Design review of a helical minibinder against a YdhG-like protein

The target was a YdhG-like domain-containing protein from a Chloroflexota bacterium, possibly one domain of it: MPVGRSGVPTRKLTAKPAKTVDDYIASAPKDRRAALTKLRQTIKAAAPKATEIVSYGMAGFKQGGERVAYFAYWKAHTALYGTSREFIDAHAAELKPYVQSKGTLQFPAGKPLPYGLVTKIVKDRVAEIERAG

The starting design was a 68-residue minibinder: LEELLRILQAILRDLQELYRRLKSLKGNPKAEEIARRIEVAIDIVESMIQVVIPEIFEYEDEIKELER

This is the structural model for those sequences.
Amino acid sequence: MPVGRSGVPTRKLTAKPAKTVDDYIASAPKDRRAALTKLRQTIKAAAPKATEIVSYGMAGFKQGGERVAYFAYWKAHTALYGTSREFIDAHAAELKPYVQSKGTLQFPAGKPLPYGLVTKIVKDRVAEIERAG
Amino acid sequence: LEELLRILQAILRDLQELYRRLKSLKGNPKAEEIARRIEVAIDIVESMIQVVIPEIFEYEDEIKELER
Repeated sequence: MPVGRSGVPTRKLTAKPAKTVDDYIASAPKDRRAALTKLRQTIKAAAPKATEIVSYGMAGFKQGGERVAYFAYWKAHTALYGTSREFIDAHAAELKPYVQSKGTLQFPAGKPLPYGLVTKIVKDRVAEIERAG
Repeated sequence: LEELLRILQAILRDLQELYRRLKSLKGNPKAEEIARRIEVAIDIVESMIQVVIPEIFEYEDEIKELER
């Protein structure tokens, strides 16, 4: 059967997944992009050895094969995934407004992201990775 | 679970595009009604994705521990 290159794509209902973090951020509503860009830069500054990827449909950062930080935008919030339970417990009062479950933090859309807190989270994770390696 | 996540993300992208198209029809009551129904579907799909992501990370960590 000829593939026809159904590269006929068809139904425009299937939007293409982002391949780069630039494209991922560009897919967000215009009023969300500056905050997401600063979040990206905050993570990069805190984890200068990490490489950025798009994985699981979201922006991700890895160092030495280990997850450093993953974030995604949603309708009402931006989520940061993979924060260690130890860090959450040690900073419970500071993190309480954002904690959702199992290492997920949610930051309401339309409010400034707590970039200083993100820096602490990422630096703690990088230190953990470097101690193991 | 990774394939489930890929499918859910594709569905979400499609729903968001339909939502955008409907909202561009300002003042059309039929488009507004359909957009409300799509918004419910978006909320459901987003909720499913938000459950799946932490589960994937937890399983990846458990597998790495077993591989030591």

The site combined target strands, carrying Met58, Glu66, Arg67, Tyr70 and Tyr81, with loops carrying Tyr56, Trp74, Lys75 and Lys102. The binder's second helix lay across these residues, while its first helix reached the target's Tyr56 and the loop from Leu13 to Pro17. All structures and binding effects described here were model predictions, and experiments might show something different.

The first candidate, E46Y/Q50L/P54A, was predicted to bind worse than the starting design. The binder's Glu46 and Gln50 had rested against target Trp74, with Gln50 also hydrogen bonding to His77 and Gln106, and its Pro54 had touched target Lys102. Leucine cannot make those side-chain hydrogen bonds, but the candidate had no reliable placement and no single mutation could be blamed.

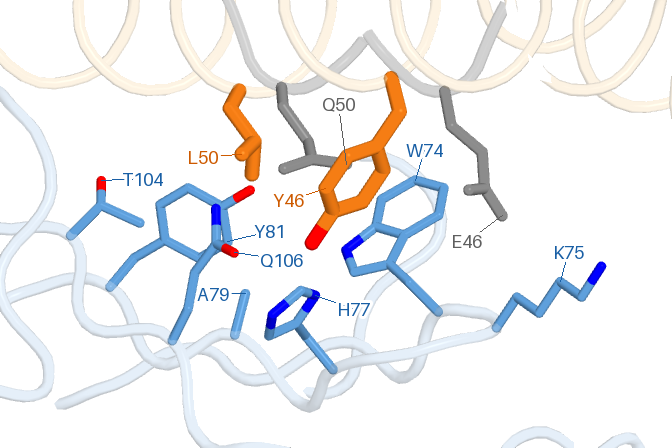
Q50L and E46Y near target Trp74, His77 and Gln106, with old side chains in gray, new ones in orange and target residues in blue. Only one of the repeated predictions is pictured each time, with dashes for its possible hydrogen bonds; the description keeps to bonds found in a majority of the models.

R13W/L18W left predicted affinity about the same. Tryptophan at binder position 13 kept the arginine's packing on target Ala15 and Pro17 but lost its hydrogen bond to the Ala15 backbone. At position 18, tryptophan did not maintain the leucine's contact with target Leu13. The extra aromatic bulk seemed to offer no net benefit along this loop, and the starting design was kept.

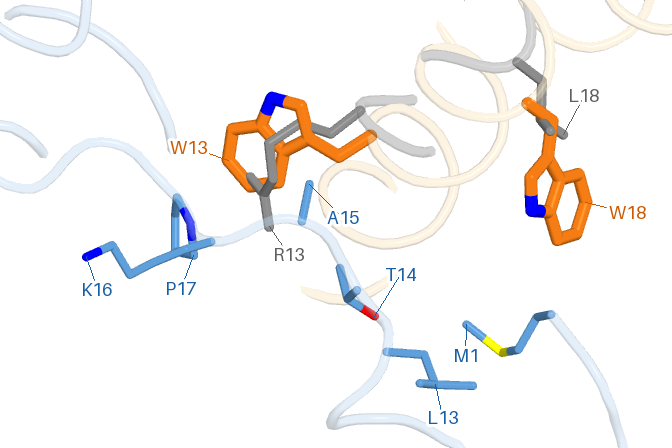
R13W and L18W beside target Leu13, Ala15 and Pro17.

Predicted affinity fell with L5S. The binder's Leu5, in the first helix, had packed against target Tyr56, and with serine the complex could not be modelled with confidence. A small polar side chain probably covered the ring poorly and may also have weakened the helix.

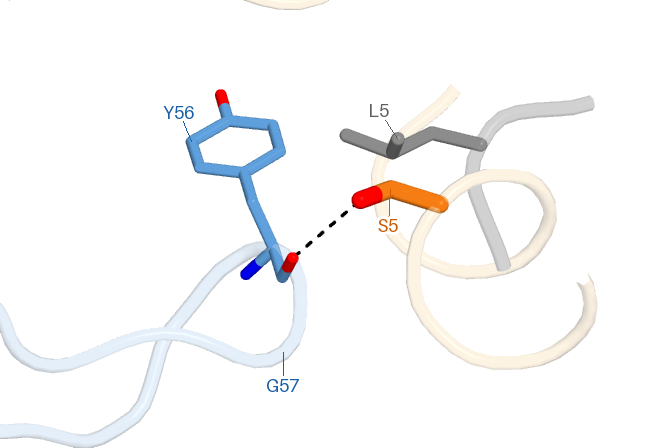
L5S next to target Tyr56 and Gly57.

R13F/Q50Y/F57I was expected to hurt badly. The binder's Phe57 had nestled among target Tyr56, Met58, Arg67, Tyr70 and Tyr81, a largely aromatic patch that a shorter, branched isoleucine might fill poorly. The original hydrogen bonding groups at binder positions 13 and 50 were replaced too. No dependable pose emerged to distinguish these explanations.

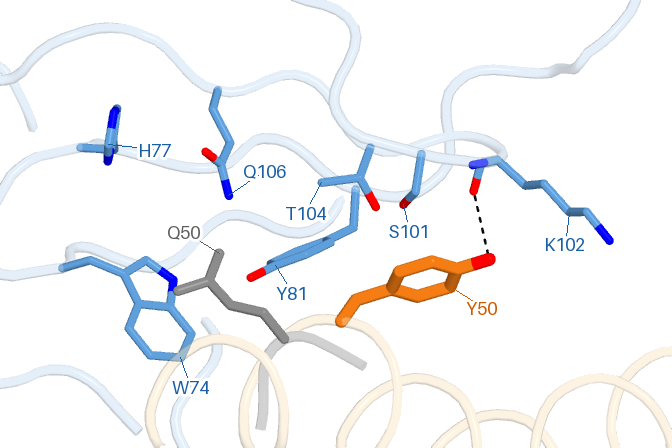
Q50Y among target Trp74, His77 and Gln106.

With E46D/Q50T, the binder was predicted to bind worse, and its position on the target became uncertain. Both second-helix mutations kept polar character but shortened side chains that had lain on target Trp74. Threonine may have fallen short of target His77 and Gln106, and both new residues are poorer helix formers than those they replaced.

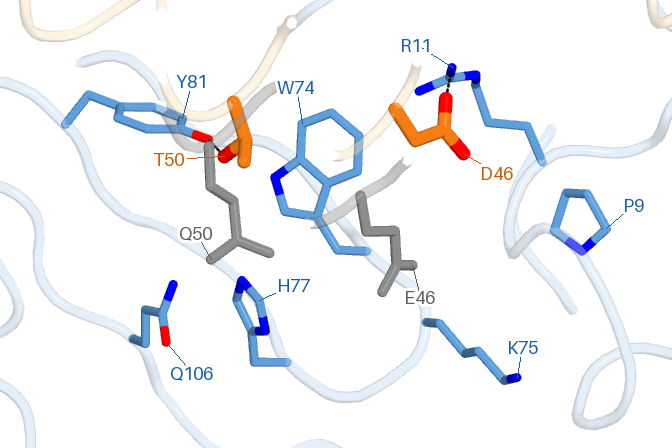
Q50T and E46D near target Trp74, His77 and Gln106.

Predicted affinity rose with R21I, which became the working design. Arg21 in the binder's first helix had only grazed target Leu13, and isoleucine made no lasting target contact. Elsewhere, the binder's Glu58 gained packing against target Lys102. The benefit was therefore probably indirect, perhaps through the way the helices settled together.

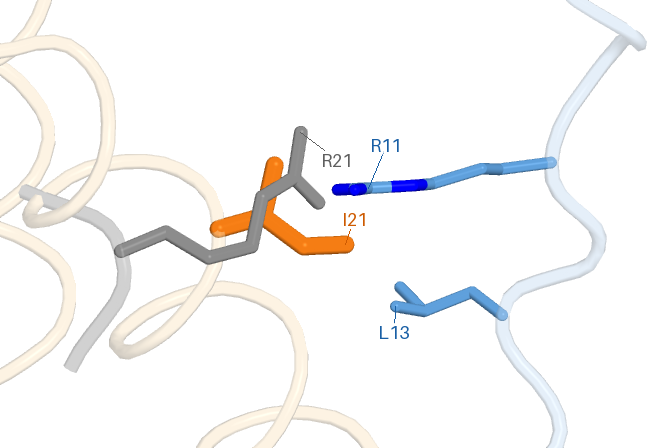
R21I near target Arg11 and Leu13.

E2I/E46N made little difference to predicted binding and was set aside. The binder's Ile2 still packed on target Tyr56, without the glutamate's hydrogen bond, and Asn46 still lay against target Trp74. Binder Ile53 gained contact with Trp74, while Gln50 lost its bond to target Gln106 and Phe57 its contact with target Met58. Neither glutamate appeared indispensable at this stage.

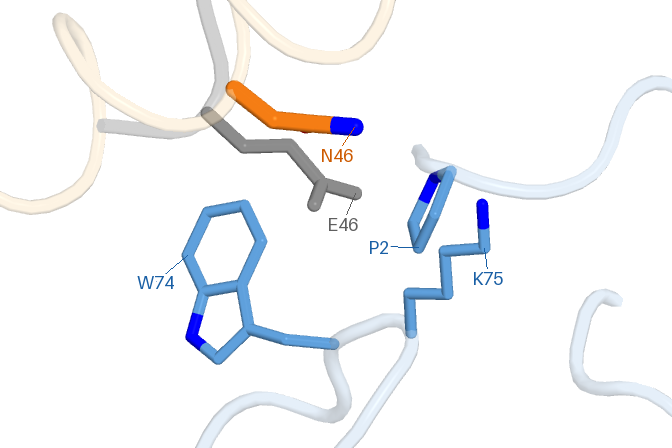
E46N beside target Trp74 and Lys75.

R13H/E58Q was expected to hurt. Histidine at binder position 13 kept contact with target Ala15 but lost the backbone hydrogen bond and the packing on Pro17. Neutral glutamine at position 58 gave up both the salt bridge and the packing that glutamate had made with target Lys102. Since the earlier tryptophan candidate had shed the same hydrogen bond without evident cost, the lost packing was a plausible cause.

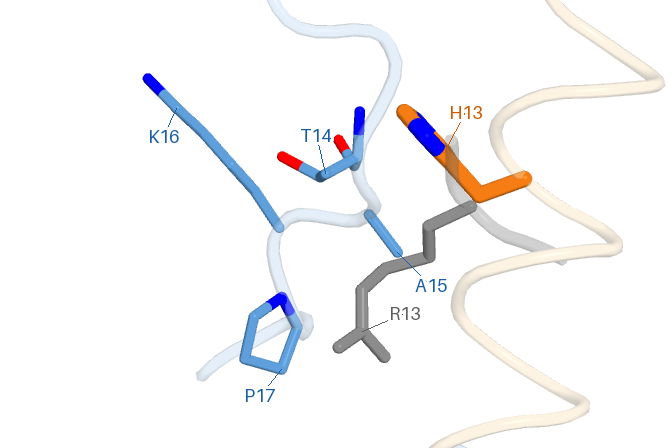
R13H beside target Ala15 and Pro17.

Y59L lowered predicted affinity. Neither tyrosine nor leucine at this second-helix position held a target contact, and the binder's Glu17 even gained a salt bridge to target Arg11. The contacts did not explain the decline.

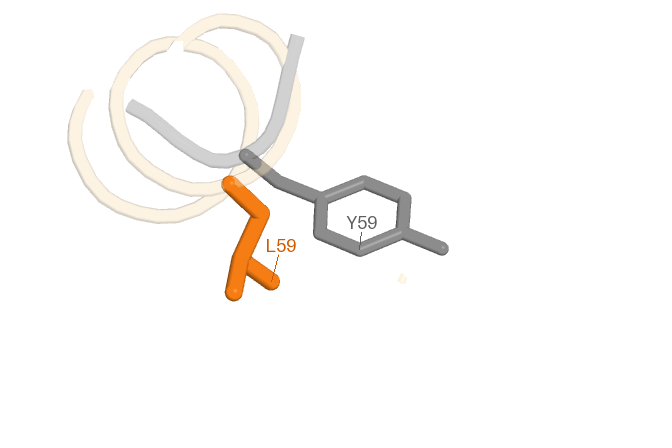
Y59L, with no target residue close enough to be drawn.

The candidate carrying E46R/I56K/F57Y was predicted to bind far worse and had no trustworthy pose. Lysine put a charge where the binder's Ile56 had packed on target Tyr56, tyrosine added a hydroxyl to the closely surrounded Phe57, and arginine reversed the charge beside target Trp74 and Lys75. Any of these could have disrupted the fit.

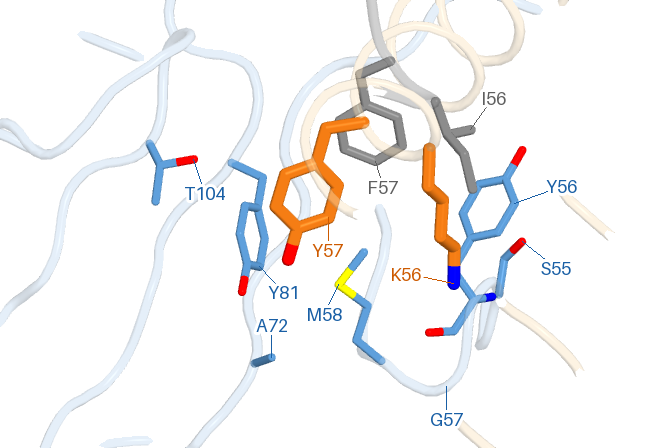
F57Y and I56K, overlaid on the working design's pose, near target Tyr56, Met58 and Tyr81.

A steep fall in predicted affinity followed E58P. The binder's Glu58 had packed and paired its charge with target Lys102, whereas the proline candidate could not be placed reliably. Proline lacks the backbone hydrogen a helix needs, so it probably distorted the segment carrying the neighboring Phe57.

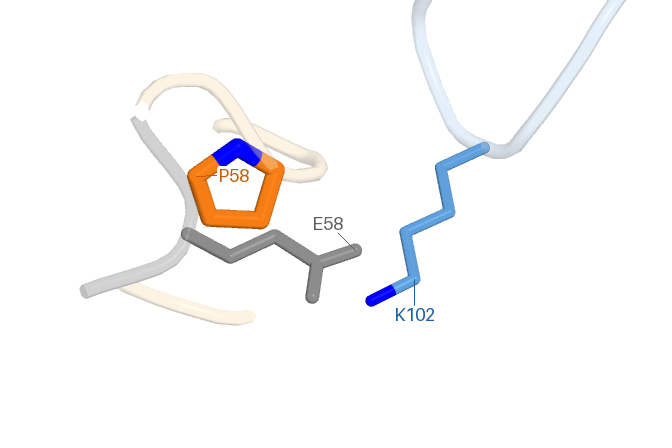
E58P next to target Lys102.

I42A/E58V was expected to help, and both mutations entered the working design. The binder's Val58 kept the packing on target Lys102 without a salt bridge, suggesting that contact with the lysine's hydrocarbon stem could suffice. Binder position 42 had no regular target contact before or after. Nearby, binder Ile53 gained target Trp74 and Phe57 lost target Met58. The credit could not be divided between the mutations.

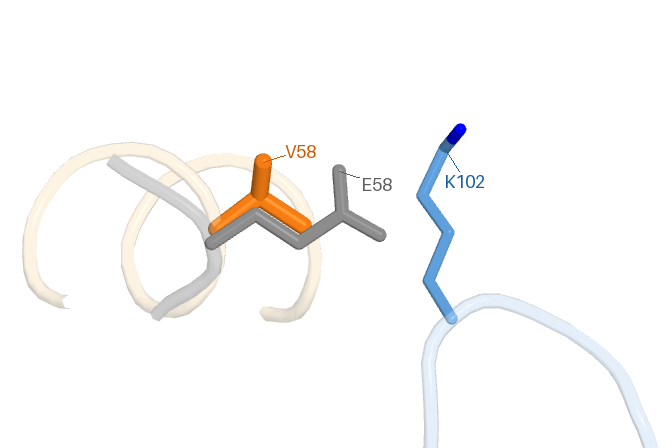
E58V next to target Lys102.

Q9E/A31S/I49Q was predicted to bind better and was carried forward. The binder's Gln9 had hydrogen bonded to the backbone of target Tyr56, and Glu9 now both hydrogen bonded to that tyrosine and packed against it. Binder Gln49 kept the isoleucine's contact with target Trp74, while loop position 31 stayed out of the interface.

The first helix also changed partners. Its Glu2 and Leu5 left target Tyr56, Leu12 packed there instead, Gln16 bonded to the tyrosine's backbone, and Arg20 reached target Pro17. This arrangement may have held the tyrosine better, although no mutation was tested alone.

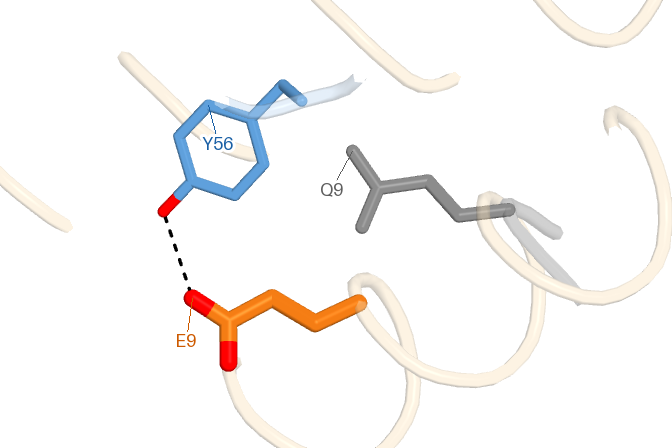
Q9E beside target Tyr56, with the old binder overlaid on the candidate's pose.

Predicted affinity dropped sharply with E46R/V58T. The binder's Glu46 had by then been packing on target Trp74 and Lys75 and hydrogen bonding to the Lys75 backbone. Arginine kept only the Trp74 contact, perhaps repelled by the lysine, and the more polar Thr58 scarcely reached target Lys102. The binder shifted, and its Glu9 and Gln16 hydrogen bonds and Leu12 packing at target Tyr56 were lost. New contacts from binder Leu5 to Tyr56, and from Gln16 and Tyr19 to target Leu13, apparently did not compensate.

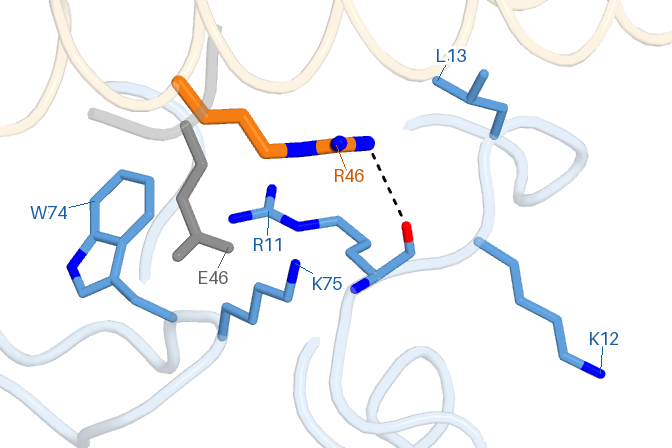
E46R near target Trp74 and Lys75.

V40S/Y59L was predicted to bind about as well as the working design, which was retained. Neither second-helix position engaged the target before or after. Y59L had been unfavorable alone, so its effect seemed to depend on the surrounding sequence.

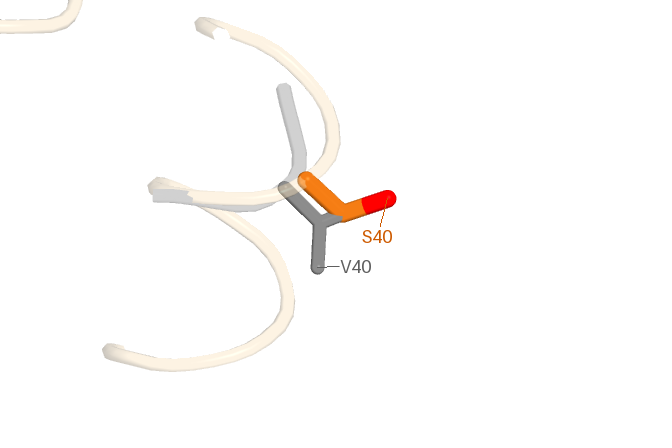
V40S, with no target residue within drawing range.

Predicted affinity again held level with K30E/V40S/Y59L. The added charge reversal sat in the binder's loop, and none of the mutated residues made steady target contact. Binder Ile21 picked up packing on target Leu13 without evident benefit, and the candidate was not adopted.

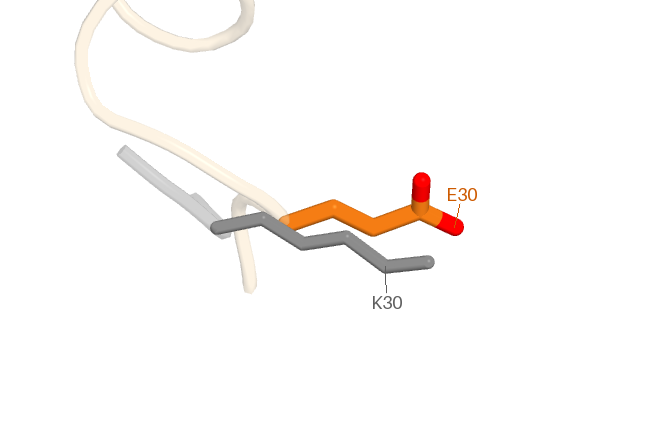
K30E, with no target residue near enough to show.

S24R/Y59L was expected to hurt severely. The binder's Ser24 had lightly touched target Leu13 and Thr14, while neither Arg24 nor Leu59 held a contact. The binder moved, losing the Glu9 and Gln16 hydrogen bonds and Leu12 packing at target Tyr56, as Glu2 and Leu5 returned there and Gln16 met target Leu13. Because Y59L had been tolerated in the two preceding candidates, the bulky arginine was the likelier cause, though it was not isolated.

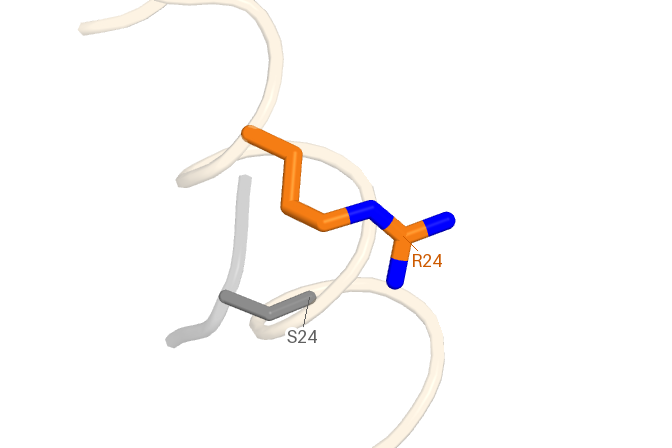
S24R, with the old binder overlaid on the candidate's pose and no target residue close enough to be drawn.

P29T/E62K raised predicted affinity and joined the working design. Neither the binder's loop position 29 nor its second-helix position 62 had a persistent target contact before or after, so the contacts left the gain unexplained.

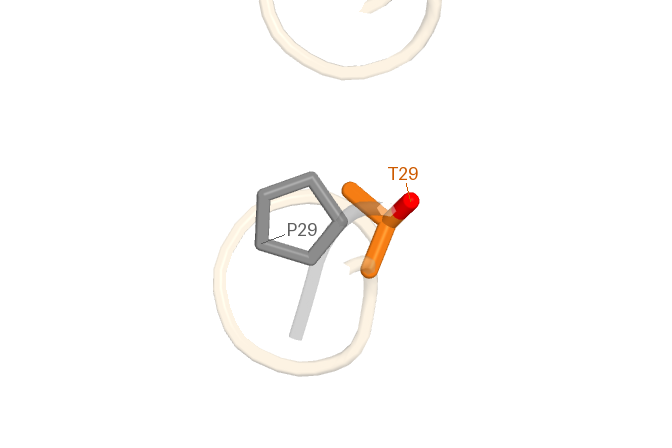
P29T, with no target residue within drawing range.

That candidate was the best overall. It carried Q9E/R21I/P29T/A31S/I42A/I49Q/E58V/E62K and was predicted to bind far better than the start, with a confidently modelled interface.

Its sequence was: LEELLRILEAILRDLQELYRILKSLKGNTKSEEIARRIEVAADIVESMQQVVIPEIFVYEDKIKELER

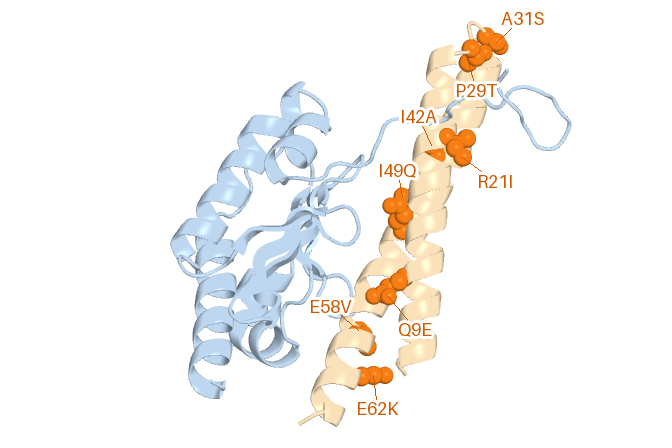
The whole final complex, with the target in pale blue, the binder in pale orange and side chains that differ from the start as orange spheres.

The predictions favored a nonpolar center on the binder's second helix: Phe57 among target Tyr56, Arg67, Tyr70 and Tyr81, Ile53 against Met58, Trp74 and Tyr81, and Ile56 on Tyr56. Binder Glu9, Leu12, Gln16 and Glu60 further enclosed Tyr56 with packing and hydrogen bonds. Target Trp74 accepted the polar side chains of binder Glu46, Gln49 and Gln50, while target Lys102 met binder Pro54, Val58 and the acidic Glu55.

Around that center, the favored design matched charges, with binder Glu39 and Asp43 facing target Lys75, Glu60 and Asp61 facing Arg67, and Lys64 facing Glu66. Its small Ser24 hydrogen bonded to the backbone of target Leu13. These residues were mostly retained rather than tested individually.

The predictions argued most directly against proline at binder position 58 and against serine at position 5 while that position covered target Tyr56. From combined mutations, they also discouraged replacing Phe57 or Gln50, putting a positive charge at 46 or 56, losing contact with target Lys102, and placing a bulky residue at 24.